Mutations in a minibinder directed at 7,8-dihydroneopterin aldolase

The target is bacterial 7,8-dihydroneopterin aldolase.

Target sequence: MGVVFIRSFDKHRGNAVDRVLIEALAVETVIGVYDWERTIRQRLVMDLEMATDIRAAAADDDLTHTLDYAAISARIQTFAEESQFELVETFAERLAALLREEFSIPWLTMTVRKPGAVPEAAAVGVRIVRGSLETVSDAPA

Starting binder sequence: MTALERRQAFARQYRGASTEKQVEIVKEQLAARYAAGDDDYEEMEEMEEFLELYMETEEYEAYLRRIRQ

A model of the two together, with the target as the first chain:
């Protein structure tokens, strides 16, 4: 019996696709539809997972081979400072597109939560997924 | 823990240095609306809920009593 080659996608792509995380990043932005909301900055709490291959950075202990989460975090802060969207959905959509382009992020998921927006909920918000893991893994899904 | 307490806990965990400034702006705007006899009660209720997230309960209640006179 020969060795059955099972080149699992999971070894090269699946849930084994490495992720850079930013958890519970708080930003301030103008958000909401009410007139009073247009005049203040409210806090949003964000989580991000961004696909990347960390093996190159880990092999040489070299930051230049991975996503620069500090630079990404700073860019998110600037985006929030400059934004005046009404909907959290729009905020999330535009930020995801910007990050993917500026940092060449092939795939990310983003959760944006607005504290206290609904009386019975601690927070409400959106979770979006953008991009393609196929590009990251070089293997078919 | 009540729903209000859960909302407050989440919001206050992430408050920042500018949160107090935002609270003061909303307080001033809400007071002005009451003084003008504004009748957009739905929006004013939203403003009150925002203040309730961040203000201590006794302070919040005393403030509302004062501006609603």
């Amino acid at each position: 019996m020969g060795v059955v080659f099972i080149r699992s996608f999971d070894k090269h792509r699946g849930n084994a696709v490495d992720r850079v995380l930013i958890e519970a990043l708080a930003v301030e932005t103008v958000i909401g539809v009410y007139d009073w909301e247009r005049t203040i900055r409210q806090r949003l709490v964000m989580d991000l997972e961004m696909a990347t291959d960390i093996r190159a950075a880990a092999a040489d202990d070299d930051l230049t081979h991975t996503l620069d989460y500090a630079a990404i975090s700073a860019r998110i802060q600037t985006f929030a400072e400059e934004s005046q969207f009404e909907l959290v959905e729009t905020f999330a959509e535009r930020l995801a597109a910007l990050l993917r382009e500026e940092f060449s992020i092939p795939w990310l998921t983003m959760t944006v939560r607005k504290p206290g927006a609904v009386p019975e909920a601690a927070a409400v918000g959106v979770r979006i997924v953008r991009g393609s893991l196929e590009t990251v893994s070089d293997a078919p899904a | 823990m009540t729903a209000l307490e859960r909302r407050q806990a989440f919001a206050r965990q992430y408050r920042g240095a500018s949160t107090e400034k935002q609270v003061e702006i909303v307080k001033e705007q809400l007071a002005a609306r009451y003084a003008a006899g504004d009748d957009d009660y739905e929006e004013m209720e939203e403003m009150e809920e925002f203040l309730e997230l961040y203000m201590e309960t006794e302070e919040y209640e005393a403030y509302l009593r004062r501006i609603r006179q």

All structures here are computed, and the effect of each mutation is inferred from a prediction of the interface rather than measured.

1. The first variant changes the binder's F to N at position 10, in helix 1, and I to Y at position 25, in helix 2. It is predicted to be severely damaging relative to the starting design. F10 originally lies against target V45, R113, P115 and A123, and I25 against target I40, whereas the variant cannot be placed reliably. Lost nonpolar surface at 10 or added bulk at 25 could be responsible.

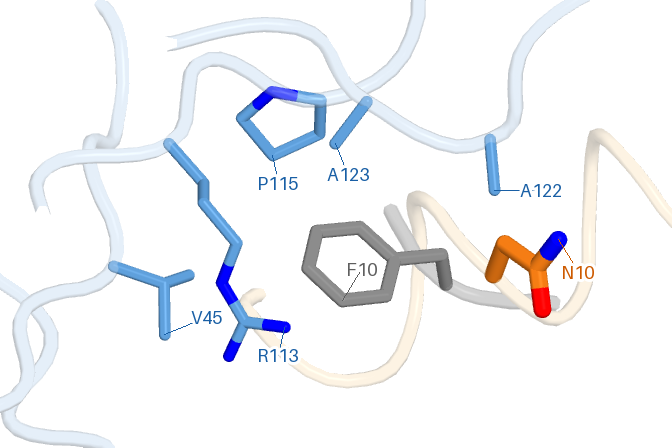
F to N at position 10, overlaid on the earlier pose, with the old side chain gray, the new one orange and target V45, R113, P115, A122 and A123 blue. Throughout, dashed lines are the polar contacts of just the one model drawn; only those that persist from model to model count as bonds in the text.

2. Changing Q to H at position 29, in helix 2, is predicted to be strongly damaging. The glutamine hydrogen-bonds to target T39, and with histidine no convincing complex emerges. The rigid ring may fit poorly where a flexible amide is accommodated.

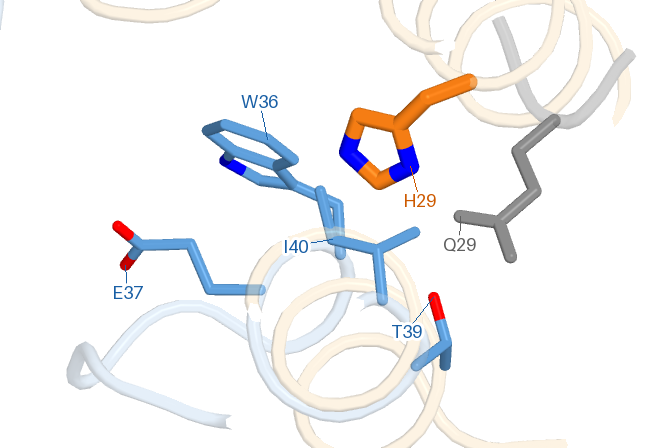
Q to H at position 29, overlaid on the earlier pose beside target W36, E37, T39 and I40.

3. Q to T at position 29 comes with E to R at position 46, in helix 3. The pair is predicted to be advantageous and becomes the running best. T29 makes no stable contact, while R46 rests on target Y34 and W36 as the glutamate does. The bond to target T39 thus appears dispensable, although the contacts do not explain the gain or assign it to either mutation.

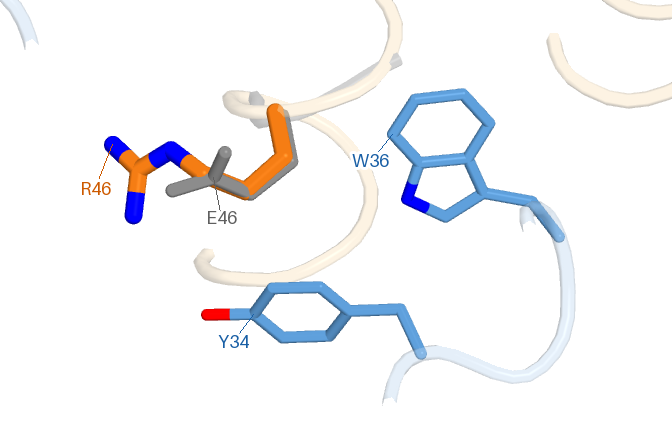
E to R at position 46, with target Y34 and W36.

4. Together, Q to W at position 22, in helix 2, and E to N at position 49, in helix 3, are predicted to be advantageous, and both are carried forward. Q22 contacts target R41 and bonds to its backbone; W22 spreads across target E28, I40 and R41 and hydrogen-bonds to E28, replacing a bond from binder S18. An indole offers both a broad face and a hydrogen-bond donor, which may suit this mixed patch. Position 49 only grazes target P119 before and after, and binder R46 gains a bond to target Y34.

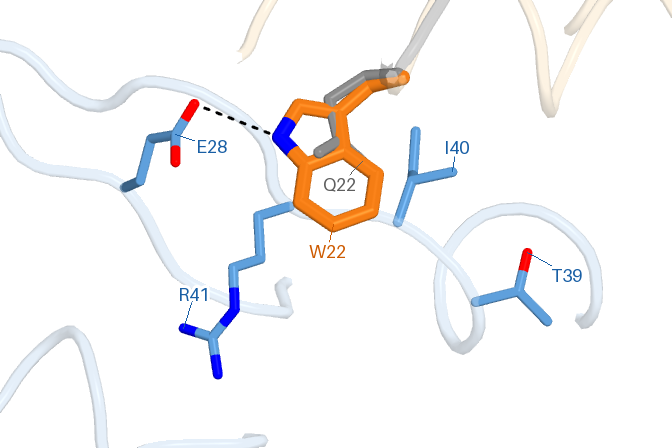
Q to W at position 22, with target E28, T39, I40 and R41.

5. A variant with Y to V at position 14, in helix 1, and F to M at position 50, in helix 3, is predicted to be severely damaging. In the running best, Y14 covers target A24, A26 and V45 and makes a backbone hydrogen bond with target R43, while F50 meets target W36 and I40. No dependable pose remains, perhaps because two nonpolar patches lose their aromatic partners at once.

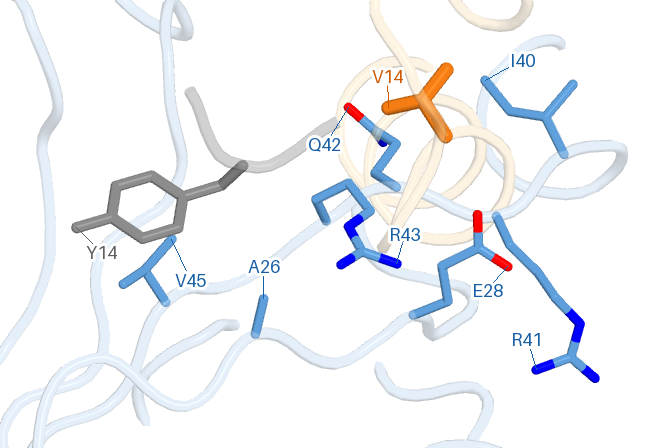
Y to V at position 14, overlaid on the earlier pose near target A26, R43 and V45.

6. On its own, F to L at position 50 is predicted to be highly damaging. Leucine still touches target W36 but no longer reaches I40. Contacts also rearrange elsewhere: binder R46 gains a salt bridge to target E37, while binder A3, R7 and W22 lose packing against target E120, G116 and R41, respectively. Hydrophobicity alone seems insufficient here without the reach of the phenyl ring.

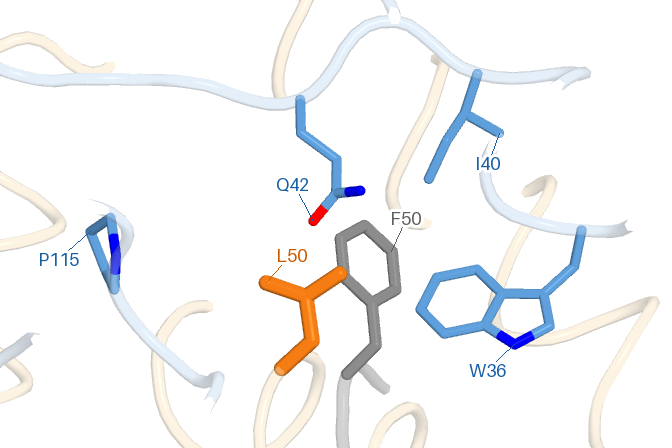
F to L at position 50, with target W36, I40, Q42 and P115.

7. Combining F to I at position 10 with E to Y at position 43, in helix 3, is predicted to be strongly damaging. F10 sits among target V45, R113, P115, A122 and A123, and E43 against target Y34 and W36; the variant's placement is uncertain. A branched chain may fill the first site poorly, or a ring may crowd the second.

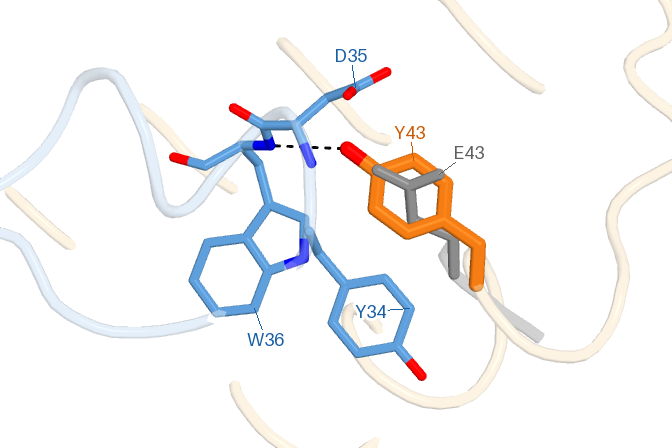
E to Y at position 43, with target Y34, D35 and W36.

8. This variant carries W to R at position 22 and R to S at position 46, and is predicted to be severely damaging. R22 touches target I40 and bonds to the R41 backbone but lacks tryptophan's bond to target E28. S46 stays against target Y34 and hydrogen-bonds to W36 instead of Y34. Binder V26 and F50 both lose contact with target I40, suggesting a loosened nonpolar cluster.

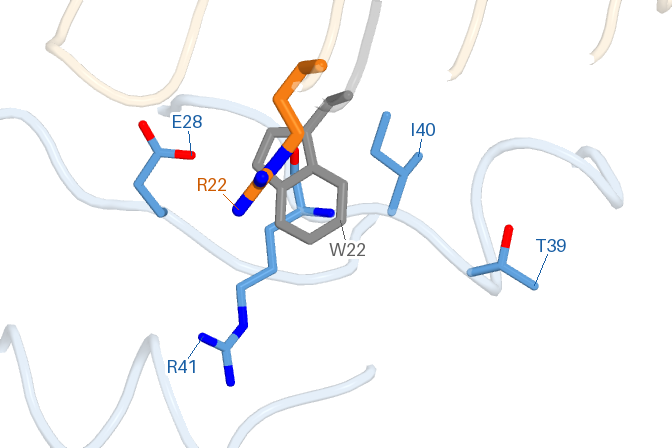
W to R at position 22, with target E28, T39, I40 and R41.

9. W to E at position 22, paired with E to F at position 43, is predicted to be highly damaging. The original residues engage target E28, I40 and R41 at one site and Y34 and W36 at the other, and their replacements yield no reliable complex. Glutamate could be repelled by target E28, though the phenylalanine may also contribute.

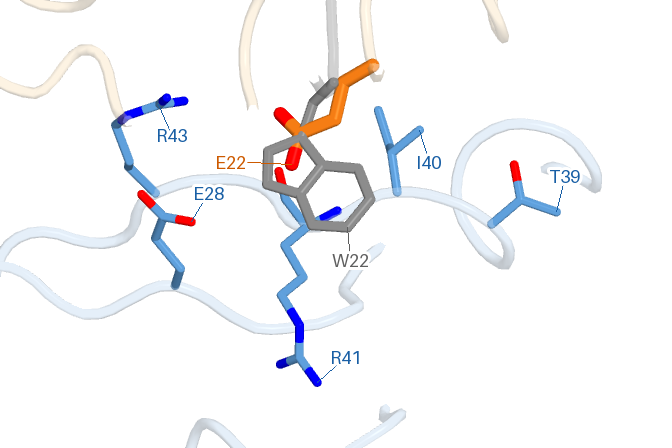
W to E at position 22, near target E28, I40 and R41.

10. The single mutation M to W at position 47, in helix 3, is predicted to be severely damaging. Methionine nestles against target W36, whereas the tryptophan variant has no well-defined position on the target. A space suited to a slender, flexible chain probably cannot accept a large rigid ring.

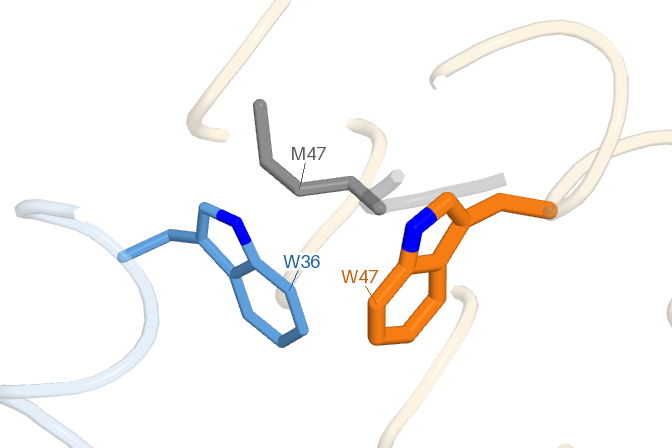
M to W at position 47, overlaid on the earlier pose beside target W36.

11. When R to F at position 7, in helix 1, accompanies E to D at position 43, the result is predicted to be strongly damaging. R7 lies along target G116 and P119 and bonds to the G116 backbone; F7 instead meets target P115, A122 and A123 as the binder shifts. Binder F10 loses target R113 and P115, so the two rings may compete for one patch. D43 bonds to target W36 but lacks glutamate's packing against Y34 and W36.

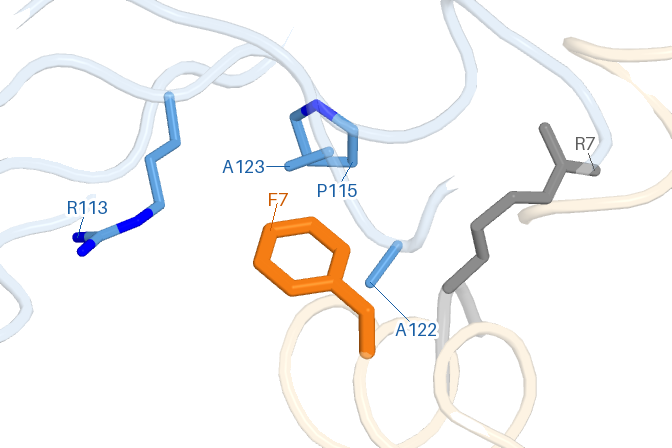
R to F at position 7, with the old binder overlaid on the new pose beside target R113, P115, A122 and A123.

12. R to I at position 7 and L to Q at position 53, in helix 3, are jointly predicted to be highly damaging. Both original residues contact target G116, and the variant cannot be positioned with confidence. Isoleucine has no side-chain donor for that loop's backbone, and glutamine makes a nonpolar contact polar; either could matter.

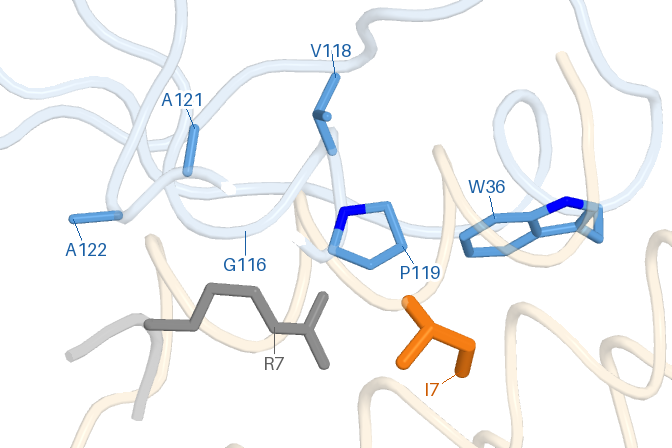
R to I at position 7, overlaid on the earlier pose near target G116, P119, A121 and A122.

13. Introducing V to W at position 26, in helix 2, with R to V at position 46 is predicted to be severely damaging. V26 fits against target W36 and I40, and R46 against target Y34 and W36. The variant gives no trustworthy pose, so crowding at 26 and loss of arginine's bond to target Y34 are only candidate explanations.

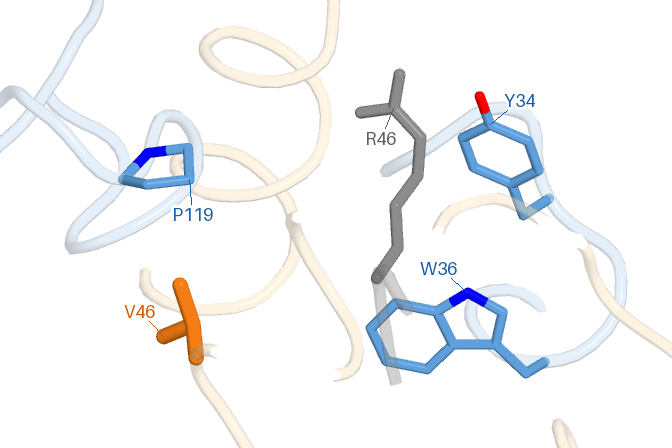
R to V at position 46, overlaid on the earlier pose with target Y34, W36 and P119.

14. Made alone, R to S at position 46 is predicted to be advantageous, and it joins the running best. Serine keeps contact with target Y34 and W36 while moving the hydrogen bond from Y34 to W36, and binder W22 gains a bond to the backbone of target R41. A compact hydroxyl appears to suit this aromatic pair. The damage in variant 8 therefore probably arises from R22, alone or in combination.

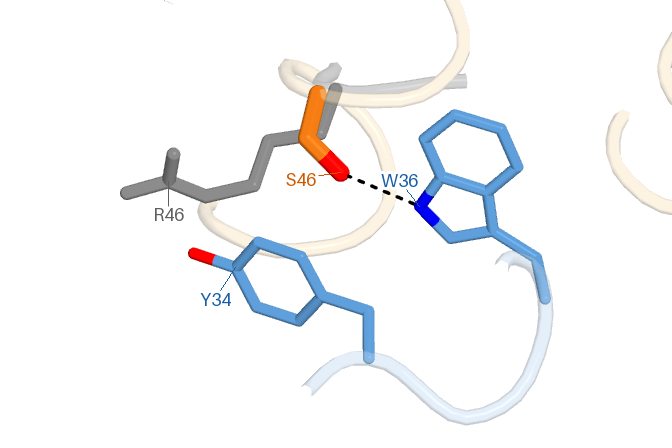
R to S at position 46, with target Y34 and W36.

15. Changing E to D at position 43 is predicted to be strongly damaging. In the running best, glutamate lies against target Y34 and W36 and bonds to the backbone of D35 and W36, despite the nearby negative charge of D35. Aspartate keeps only the Y34 contact, and binder W22 loses its bond to target R41. Since charge is unchanged, the shorter reach is the likely cause.

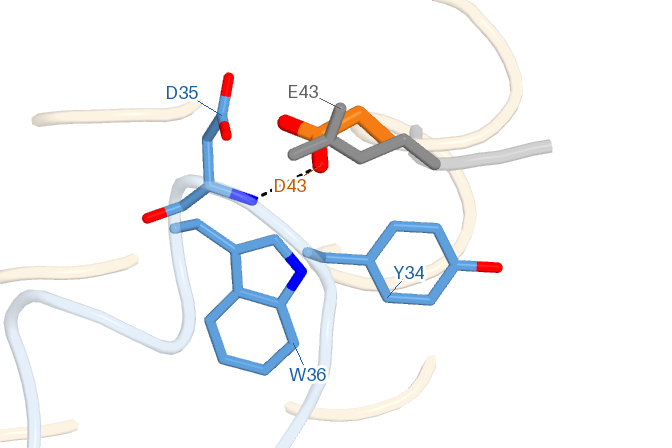
E to D at position 43, with target Y34, D35 and W36.

16. A variant joining S to I at position 46 with L to W at position 53 is predicted to be severely damaging. It removes the hydroxyl that bonds to target W36 and enlarges the residue facing target G116. No credible arrangement is found, and excess bulk at either site is a plausible reason.

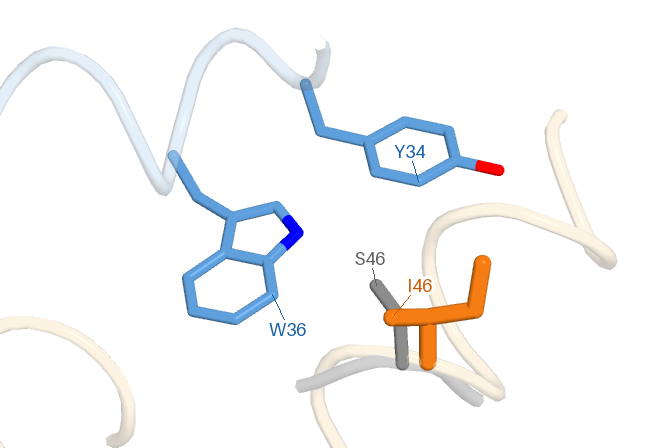
S to I at position 46, with target Y34 and W36.

17. Reverting W to Q at position 22 is predicted to be highly damaging. Glutamine retains the bond to the backbone of target R41 but gives up the bond to E28 and the packing against I40 and R41. Binder Y14 and V26 lose target A26 and I40, respectively, and new bonds from binder S18 and E42 to target E28 and Y34 do not compensate. This isolated change supports tryptophan as a source of the gain in variant 4.

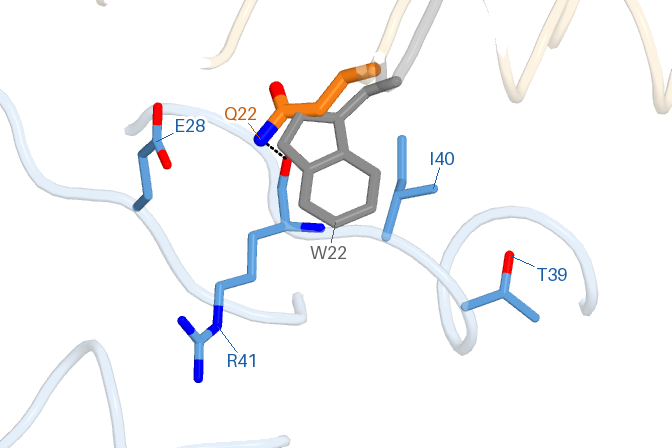
W to Q at position 22, with target E28, T39, I40 and R41.

18. S to Q at position 46 is predicted to be damaging. Glutamine still touches target Y34 and W36 but lacks serine's hydrogen bond to W36, and binder W22 loses its bond to target R41. The placement of the polar group seems to count for more than polarity itself.

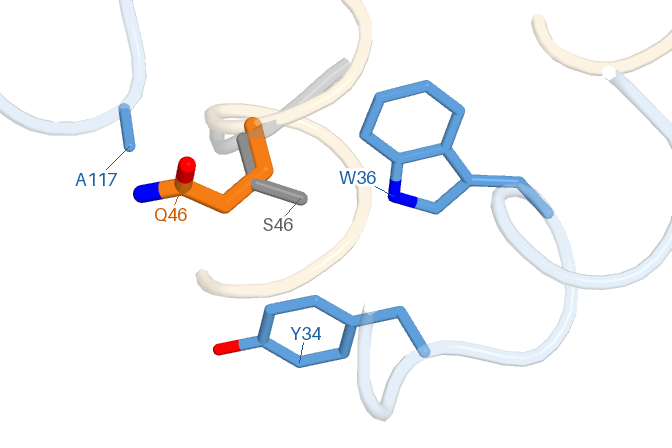
S to Q at position 46, with target Y34, W36 and A117.

The overall best is variant 14, whose interface is confidently modelled. It carries Q to W at position 22, Q to T at position 29, E to S at position 46 and E to N at position 49, a set predicted to be strongly advantageous over the start.

Final binder sequence: MTALERRQAFARQYRGASTEKWVEIVKETLAARYAAGDDDYEEMESMENFLELYMETEEYEAYLRRIRQ

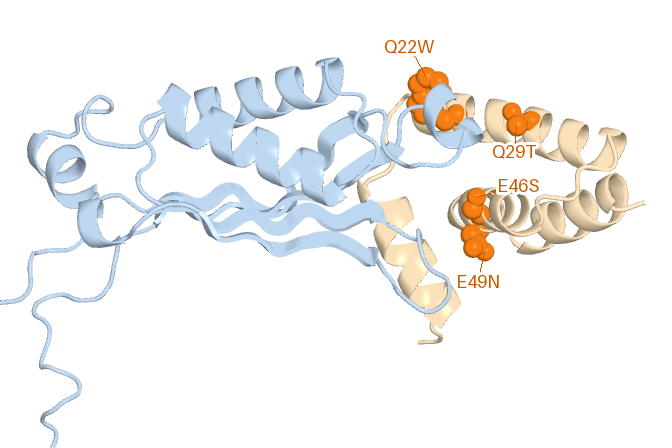
The final complex, with the target pale blue, the binder pale orange and the side chains that differ from the start as orange spheres.

The predictions favor a binder that surrounds target W36 and I40 with closely fitted nonpolar side chains, here I25, V26, M47 and an aromatic F50. Beside this cluster, they favor tryptophan at binder position 22, combining packing with a bond to target E28. The target's Y34 to W36 segment is best served by a full-length glutamate at binder position 43 and a small hydroxyl at 46. Binder F10 and Y14 cover the target's strands, while R7 and L53 meet the loop at target G116, although the evidence for keeping these, like I25 and V26, comes only from paired mutations.

The clearest changes to avoid are leucine at binder position 50, aspartate at 43, tryptophan at 47, histidine at 29 and glutamine at 22 or 46. Preserving charge or hydrophobicity is not enough in these predictions, which also favor the length and shape that let each side chain reach its partners.